User: The target is a PKD domain-containing protein from Methanospirillum.

Target sequence: MQPPHVTGYSTTPFEISPGVNDTAPLVPQKPVTINATANDWGNIVPTGNSSYQSYTNQTFITQSKPGADLTDVVVDSASKGNIPSWTFTDLTENHDIETIGNPAPGQVHVFFTASQRYGEKPLTVAFSSEQSFGSPTSWYWQFGDGCTNTTQNPIHTYESPGTYTVSLRASNGKTGGYSAWNNYITVTDG

Starting minibinder: MEEKLINLLLKPEKEVFIKIEDVTEEEFDEIIDLLREIFGEKPIKNMRAYYKDGKLFIQIKFID

Modelled complex:
Amino acid sequence: MQPPHVTGYSTTPFEISPGVNDTAPLVPQKPVTINATANDWGNIVPTGNSSYQSYTNQTFITQSKPGADLTDVVVDSASKGNIPSWTFTDLTENHDIETIGNPAPGQVHVFFTASQRYGEKPLTVAFSSEQSFGSPTSWYWQFGDGCTNTTQNPIHTYESPGTYTVSLRASNGKTGGYSAWNNYITVTDG
Amino acid sequence: MEEKLINLLLKPEKEVFIKIEDVTEEEFDEIIDLLREIFGEKPIKNMRAYYKDGKLFIQIKFID
Repeated sequence: MQPPHVTGYSTTPFEISPGVNDTAPLVPQKPVTINATANDWGNIVPTGNSSYQSYTNQTFITQSKPGADLTDVVVDSASKGNIPSWTFTDLTENHDIETIGNPAPGQVHVFFTASQRYGEKPLTVAFSSEQSFGSPTSWYWQFGDGCTNTTQNPIHTYESPGTYTVSLRASNGKTGGYSAWNNYITVTDG
Repeated sequence: MEEKLINLLLKPEKEVFIKIEDVTEEEFDEIIDLLREIFGEKPIKNMRAYYKDGKLFIQIKFID
């Protein structure tokens, strides 16, 4: 046996690109995860809970949805305010980032609910649009059976079996919104 | 307008976003009524829209 030559008196015969540190660990570095989310009014790119290589940088673009304002970006439970992006540098830990938007003041966004969506004829349903934004002053419901209504929270009775698309348009005089749900109400013969 | 809308509604994606400019309030109703007539013939789950400053923004979600 020859301790040969250890011509390996080069300080790094076995780890060798000149000008490159070949002593990097043989075990891959543990990846980190970043959970990027937004509320209903915010947007973030990239989105989702994803894995990234340790010791890299990762940038997130933080925005609002159309018709909304960006209010805050929360990074690891700490508010950063209304900022357009966030970069995590030299990743060594898992992180969370959330964008928080709010509906733009005065912009109507329509939401509606129903007391029930399924039942035997005649089916009486109480609809509500109280969760809508933008302070609407006018409403136009279409119940899908040819009937309509112009109040904020109508009560409507379906007389025939079928499935019905329900829609609501609302306005405050300057902005408006609309929502429709296909097959929102199902009425049976009994 | 109708041709562009039809092409977008035939798109195979789960969700489409449409922006239409220079829309009057009367045209908003007409566009919404047209979309409402189409709904029951397509695999559309829901549609949402909002209108501001002559612009109409529409989001359509399809059934998977």

Advisor: All structures and outcomes here are computed predictions, and none has been confirmed by experiment.

User: What happens with D29L and D33A in the binder?

Advisor: Asp29 forms a salt bridge with the target's Arg169, while Asp33 has no consistent partner. The variant ranks lower than the starting baseline and cannot be placed reliably on the target. Losing the charge pair is a plausible cause, though either change could contribute.

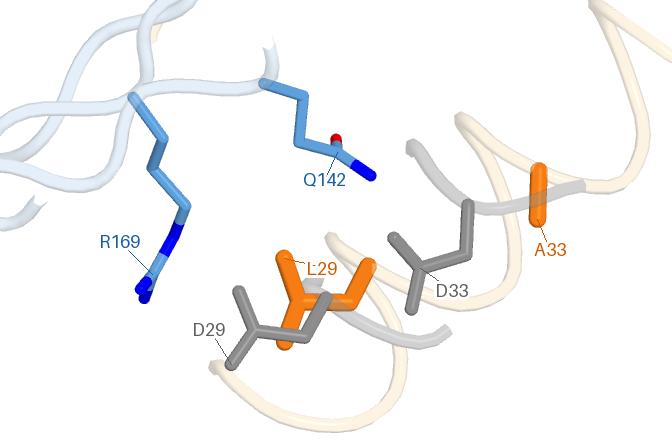
D29L and D33A near Gln142 and Arg169, with old side chains gray, new ones orange and target residues blue. Here and below, any dashes link polar atoms that lie close in one sampled model; the text counts only contacts that most of the models share.

User: What about K45Y with M47Y?

Advisor: Lys45 lies against the target's Trp181 and Met47 against its Tyr178, and their backbones pair with its Asn182 and Ala180. This variant ranks far lower, with no dependable binding arrangement. Two bulky rings may crowd the pairing between binder and target strands.

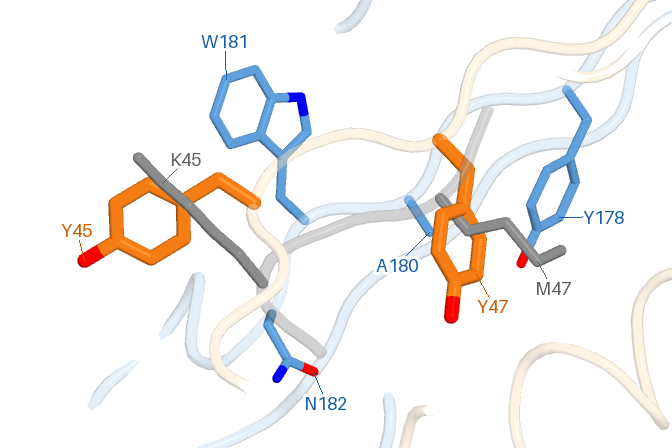
K45Y and M47Y with target Tyr178, Ala180, Trp181 and Asn182.

User: And D29N together with M47K?

Advisor: Asp29 pairs with target Arg169, and Met47 touches target Tyr178. These changes are predicted to impair binding. The new contacts are uncertain, but asparagine cannot keep the salt bridge, and lysine may be costly to bury where methionine sits.

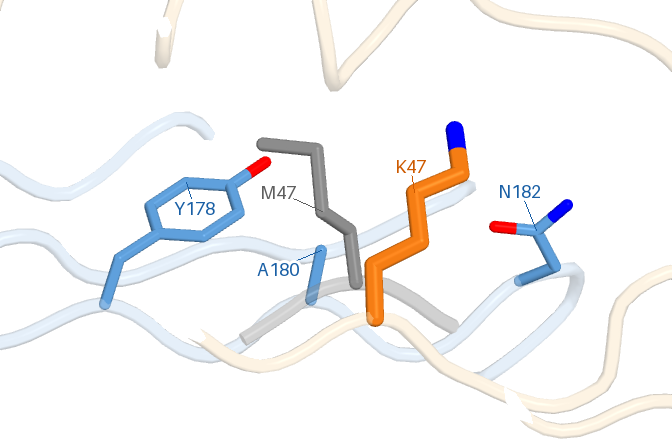
M47K with target Tyr178, Ala180 and Asn182.

User: How does I32R with Y51E fare?

Advisor: Ile32, on the binder's second helix, rests on target Tyr178, and Tyr51 shares a backbone hydrogen bond with target Gly176. The variant ranks lower, and its placement is unclear. Arginine might be too large or be repelled by target Arg169, but the glutamate could also be responsible.

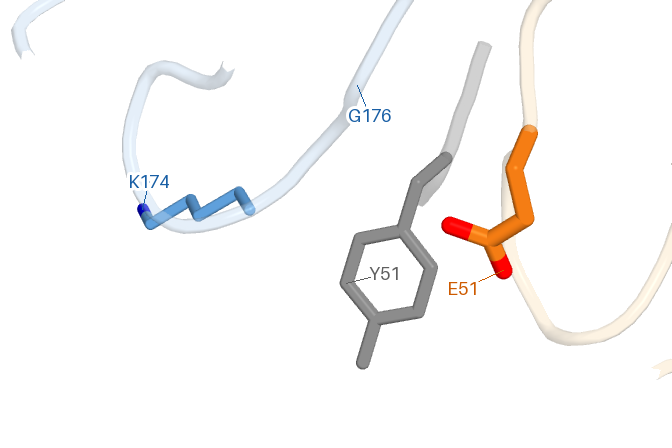
Y51E with target Lys174 and Gly176.

User: What does F28R do alone?

Advisor: Phe28, on the same helix, lies against the target's Arg169 and Tyr178. Replacing it is predicted to impair binding. No reliable complex emerges, probably because an aromatic contact gives way to a positive charge beside another.

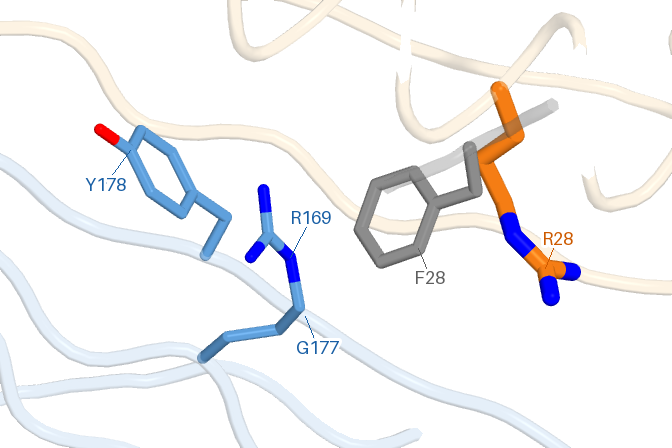
F28R with target Arg169, Gly177 and Tyr178.

User: How about E25Y and A49S?

Advisor: Glu25 forms a salt bridge with target Arg169, while Ala49 touches target Tyr178 and pairs with its backbone. The combination ranks lower, leaving the contacts unresolved. The cost could come from the lost charge or from a hydroxyl in a nonpolar spot.

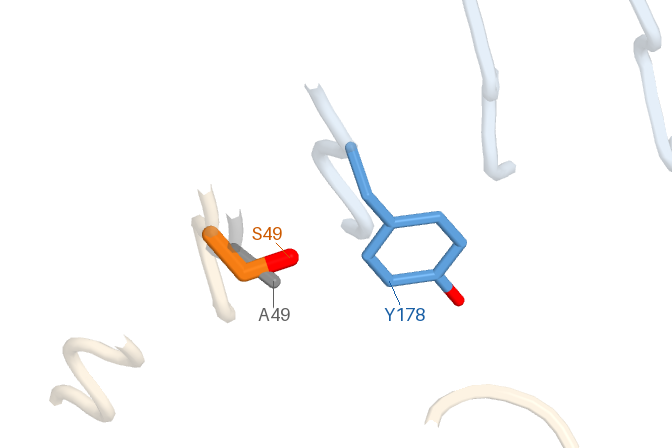
A49S with target Tyr178.

User: And if A49S comes with K45R?

Advisor: Both positions are on the binder's second strand, with Lys45 against target Trp181 and Ala49 against target Tyr178. This variant ranks far lower and has no trustworthy placement. Serine appears in both unfavorable pairs, which makes it a suspect without isolating its effect.

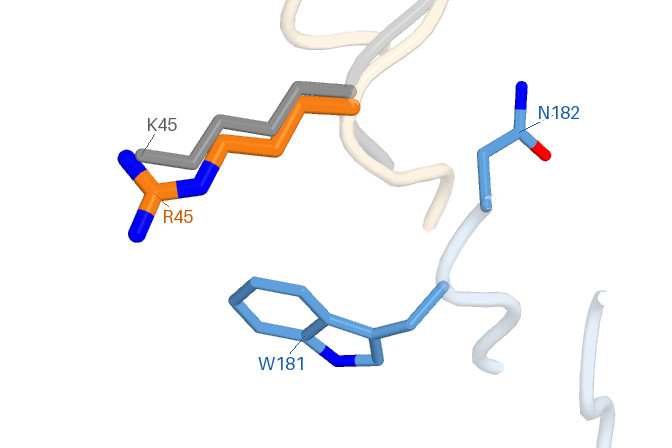
K45R with target Trp181 and Asn182.

User: What does I32S do?

Advisor: Ile32 makes a nonpolar contact with target Tyr178. The serine variant ranks higher and becomes the baseline. Ser32 still touches that tyrosine, adds a backbone hydrogen bond to it, and hydrogen-bonds to target Arg169.

The binder also shifts. Its Asp33 reaches the target's Gln142 and Arg169, its Arg48 bonds to the backbone of target Val110, and its Met47 leaves Tyr178. A small polar side chain probably lets the helix settle against this partly charged surface.

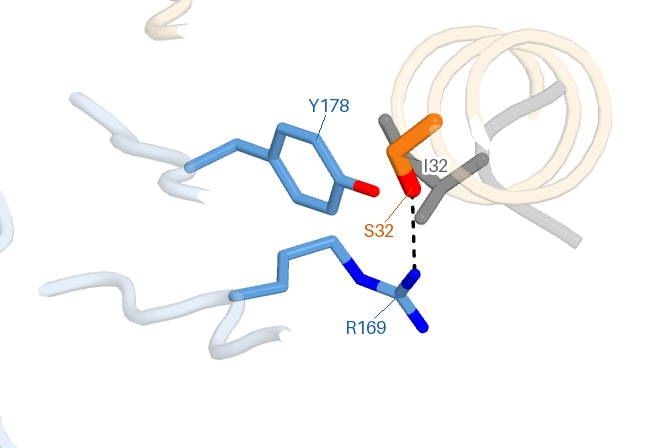
I32S with target Arg169 and Tyr178.

User: What follows from R36D on that baseline?

Advisor: Arg36 touches the target's Gln142 and hydrogen-bonds to its Ser167 and the backbone of its Thr165. The variant ranks about the same, so arginine stays. Asp36 bonds to target Gln142, Ser167 and Tyr178, while binder Ser32 loses its backbone bond to Tyr178. One polar network seems to substitute for another.

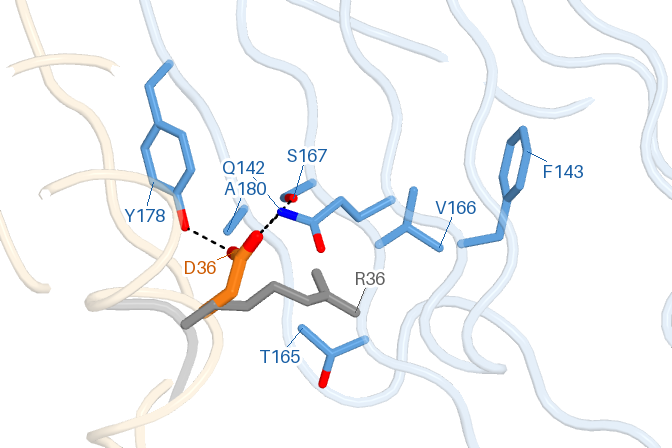
R36D with target residues including Gln142, Thr165, Ser167 and Tyr178.

User: What about E25K with F28E?

Advisor: Glu25 now only grazes target Gly173, whereas Phe28 covers target Arg169, Gly176, Gly177 and Tyr178. The pair is predicted to impair binding severely, and the binder's position becomes uncertain. Losing the ring is the likelier cause, given F28R, although E25K may contribute.

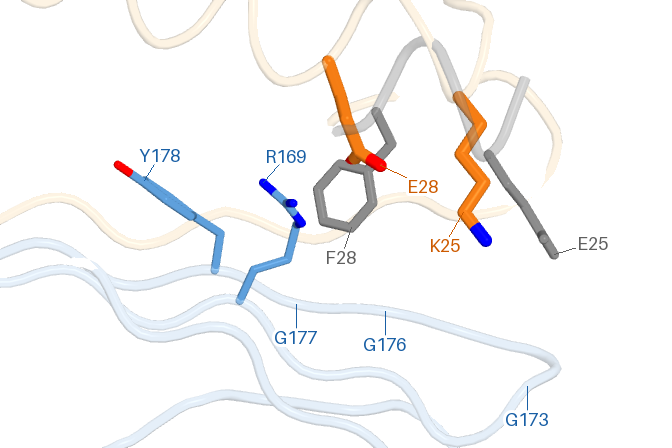
E25K and F28E with target Arg169, Gly173, Gly176, Gly177 and Tyr178.

User: How does G40D fare?

Advisor: Gly40, in the second helix, has no lasting contact with the target. The change is predicted to improve binding and is carried forward. Asp40 has no steady partner either. Elsewhere, binder Phe17 meets target Ser10, and binder Ser32 loses its backbone bond to target Tyr178. These contacts do not clearly explain the gain, though replacing a flexible glycine may steady the helix.

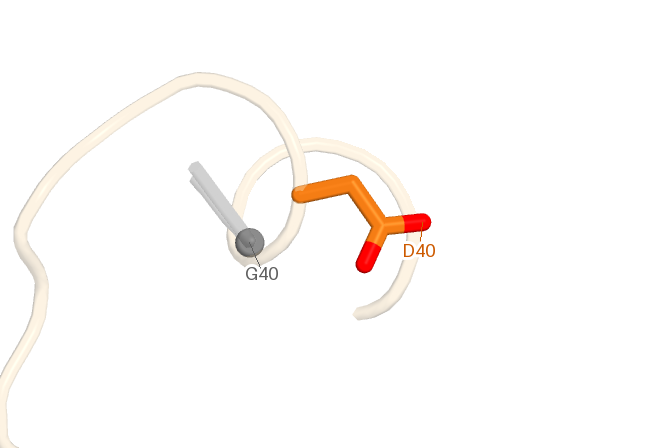
G40D, with no target residue close enough to draw.

User: And E13R with A49L?

Advisor: Glu13, in a binder loop, touches target Thr11, and Ala49 sits against target Tyr178. This variant ranks higher, so both changes join the baseline. Arg13 and Leu49 keep those partners, and the backbone bond at position 49 persists.

Binder Phe39 gains contact with target Trp181, and binder Asp40 bonds to target Thr165. Meanwhile, the binder's Phe17, Leu35 and Ile44 lose contacts with target Ser10, Tyr178 and Asn182, respectively. Leucine may fill the space beside the tyrosine better, but Arg13 could share the credit.

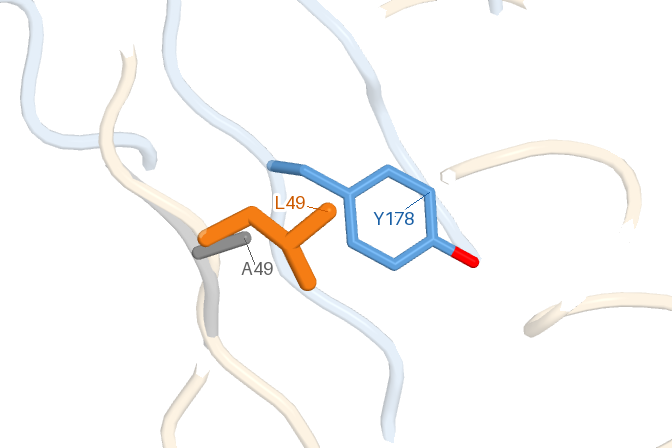
A49L with target Tyr178.

User: What does I58L do?

Advisor: Ile58, in the binder's third strand, makes no consistent target contact. The variant ranks far lower. Leu58 also stays off the target, but binder Tyr50 gains backbone partners in target Pro66 and Gly67, while binder Arg48 loses its bond to target Val110. The contacts leave so large a drop unexplained, though altered packing within the binder is possible.

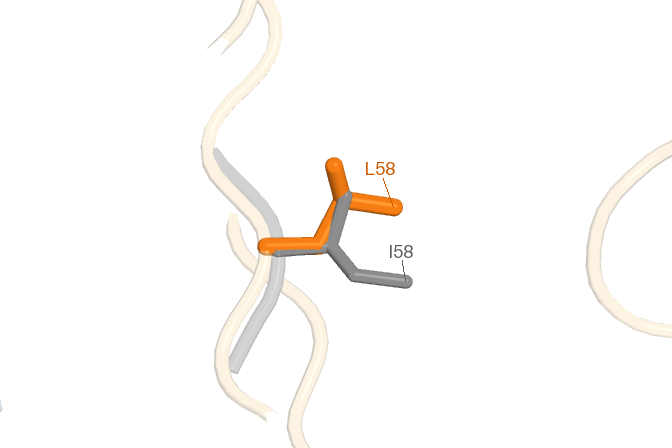
I58L, with no target residue near enough to show.

User: What does R36D do on the current baseline?

Advisor: Arg36 hydrogen-bonds to the target's Ser167 and the backbone of its Thr165. Here the change is predicted to impair binding greatly. Asp36 again bonds to target Gln142, Ser167 and Tyr178, so the difference from its earlier neutral result probably lies in its surroundings. With Asp40 now one helical turn away and Asp33 on the other side, the binder may gather too much negative charge.

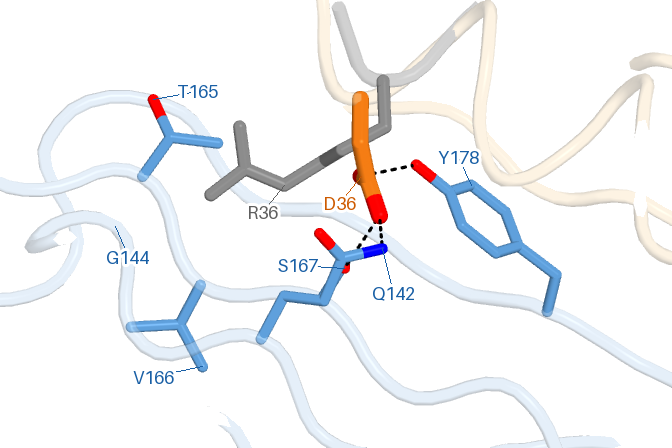
R36D with target residues including Gln142, Thr165, Ser167 and Tyr178.

User: And L49A with Q59H?

Advisor: Leu49 rests on target Tyr178, while Gln59 has no regular target partner. The variant ranks far lower. Ala49 keeps the tyrosine contact and backbone bond, and binder Arg36 gains a bond to the backbone of target Gln142, but binder Asp40 releases target Thr165. This fits a preference for leucine at position 49, although Q59H could also matter.

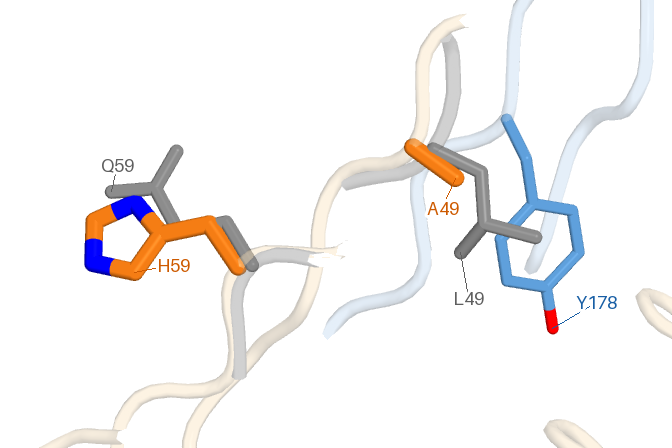
L49A and Q59H with target Tyr178.

User: Which design is best overall, and what does this target want?

Advisor: The design carrying E13R, I32S, G40D and A49L is best, ranking far higher than the start.

Its sequence: MEEKLINLLLKPRKEVFIKIEDVTEEEFDEISDLLREIFDEKPIKNMRLYYKDGKLFIQIKFID

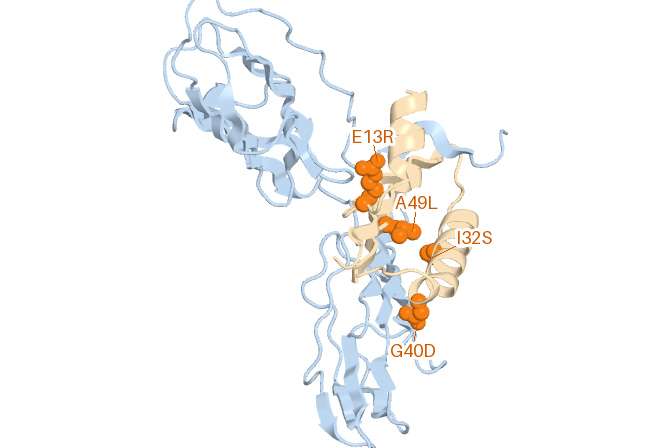
The final complex, with the target pale blue, the binder pale orange and side chains that differ from the start as orange spheres.

In this confidently modelled interface, two binder strands pair with the target's backbone. Phe17, Lys19 and Glu21 run along the target from His5 to Ser10, while Lys45, Met47, Leu49 and Tyr51 follow it from Asn182 to Gly176.

Around target Tyr178, the predictions favor an aromatic ring at binder position 28, a small polar serine at 32 and, less certainly, nonpolar methionine and leucine at 47 and 49. They favor acidic residues at 29 and 33 facing target Arg169, on evidence from paired changes, and Arg36 with Asp40 near target Thr165.

They disfavor a charge in place of binder Phe28, aspartate at 36 once the other changes are present, and leucine at 58, even though it lies off the interface. Combinations that put tyrosine or lysine at 47, or serine at 49, also rank lower.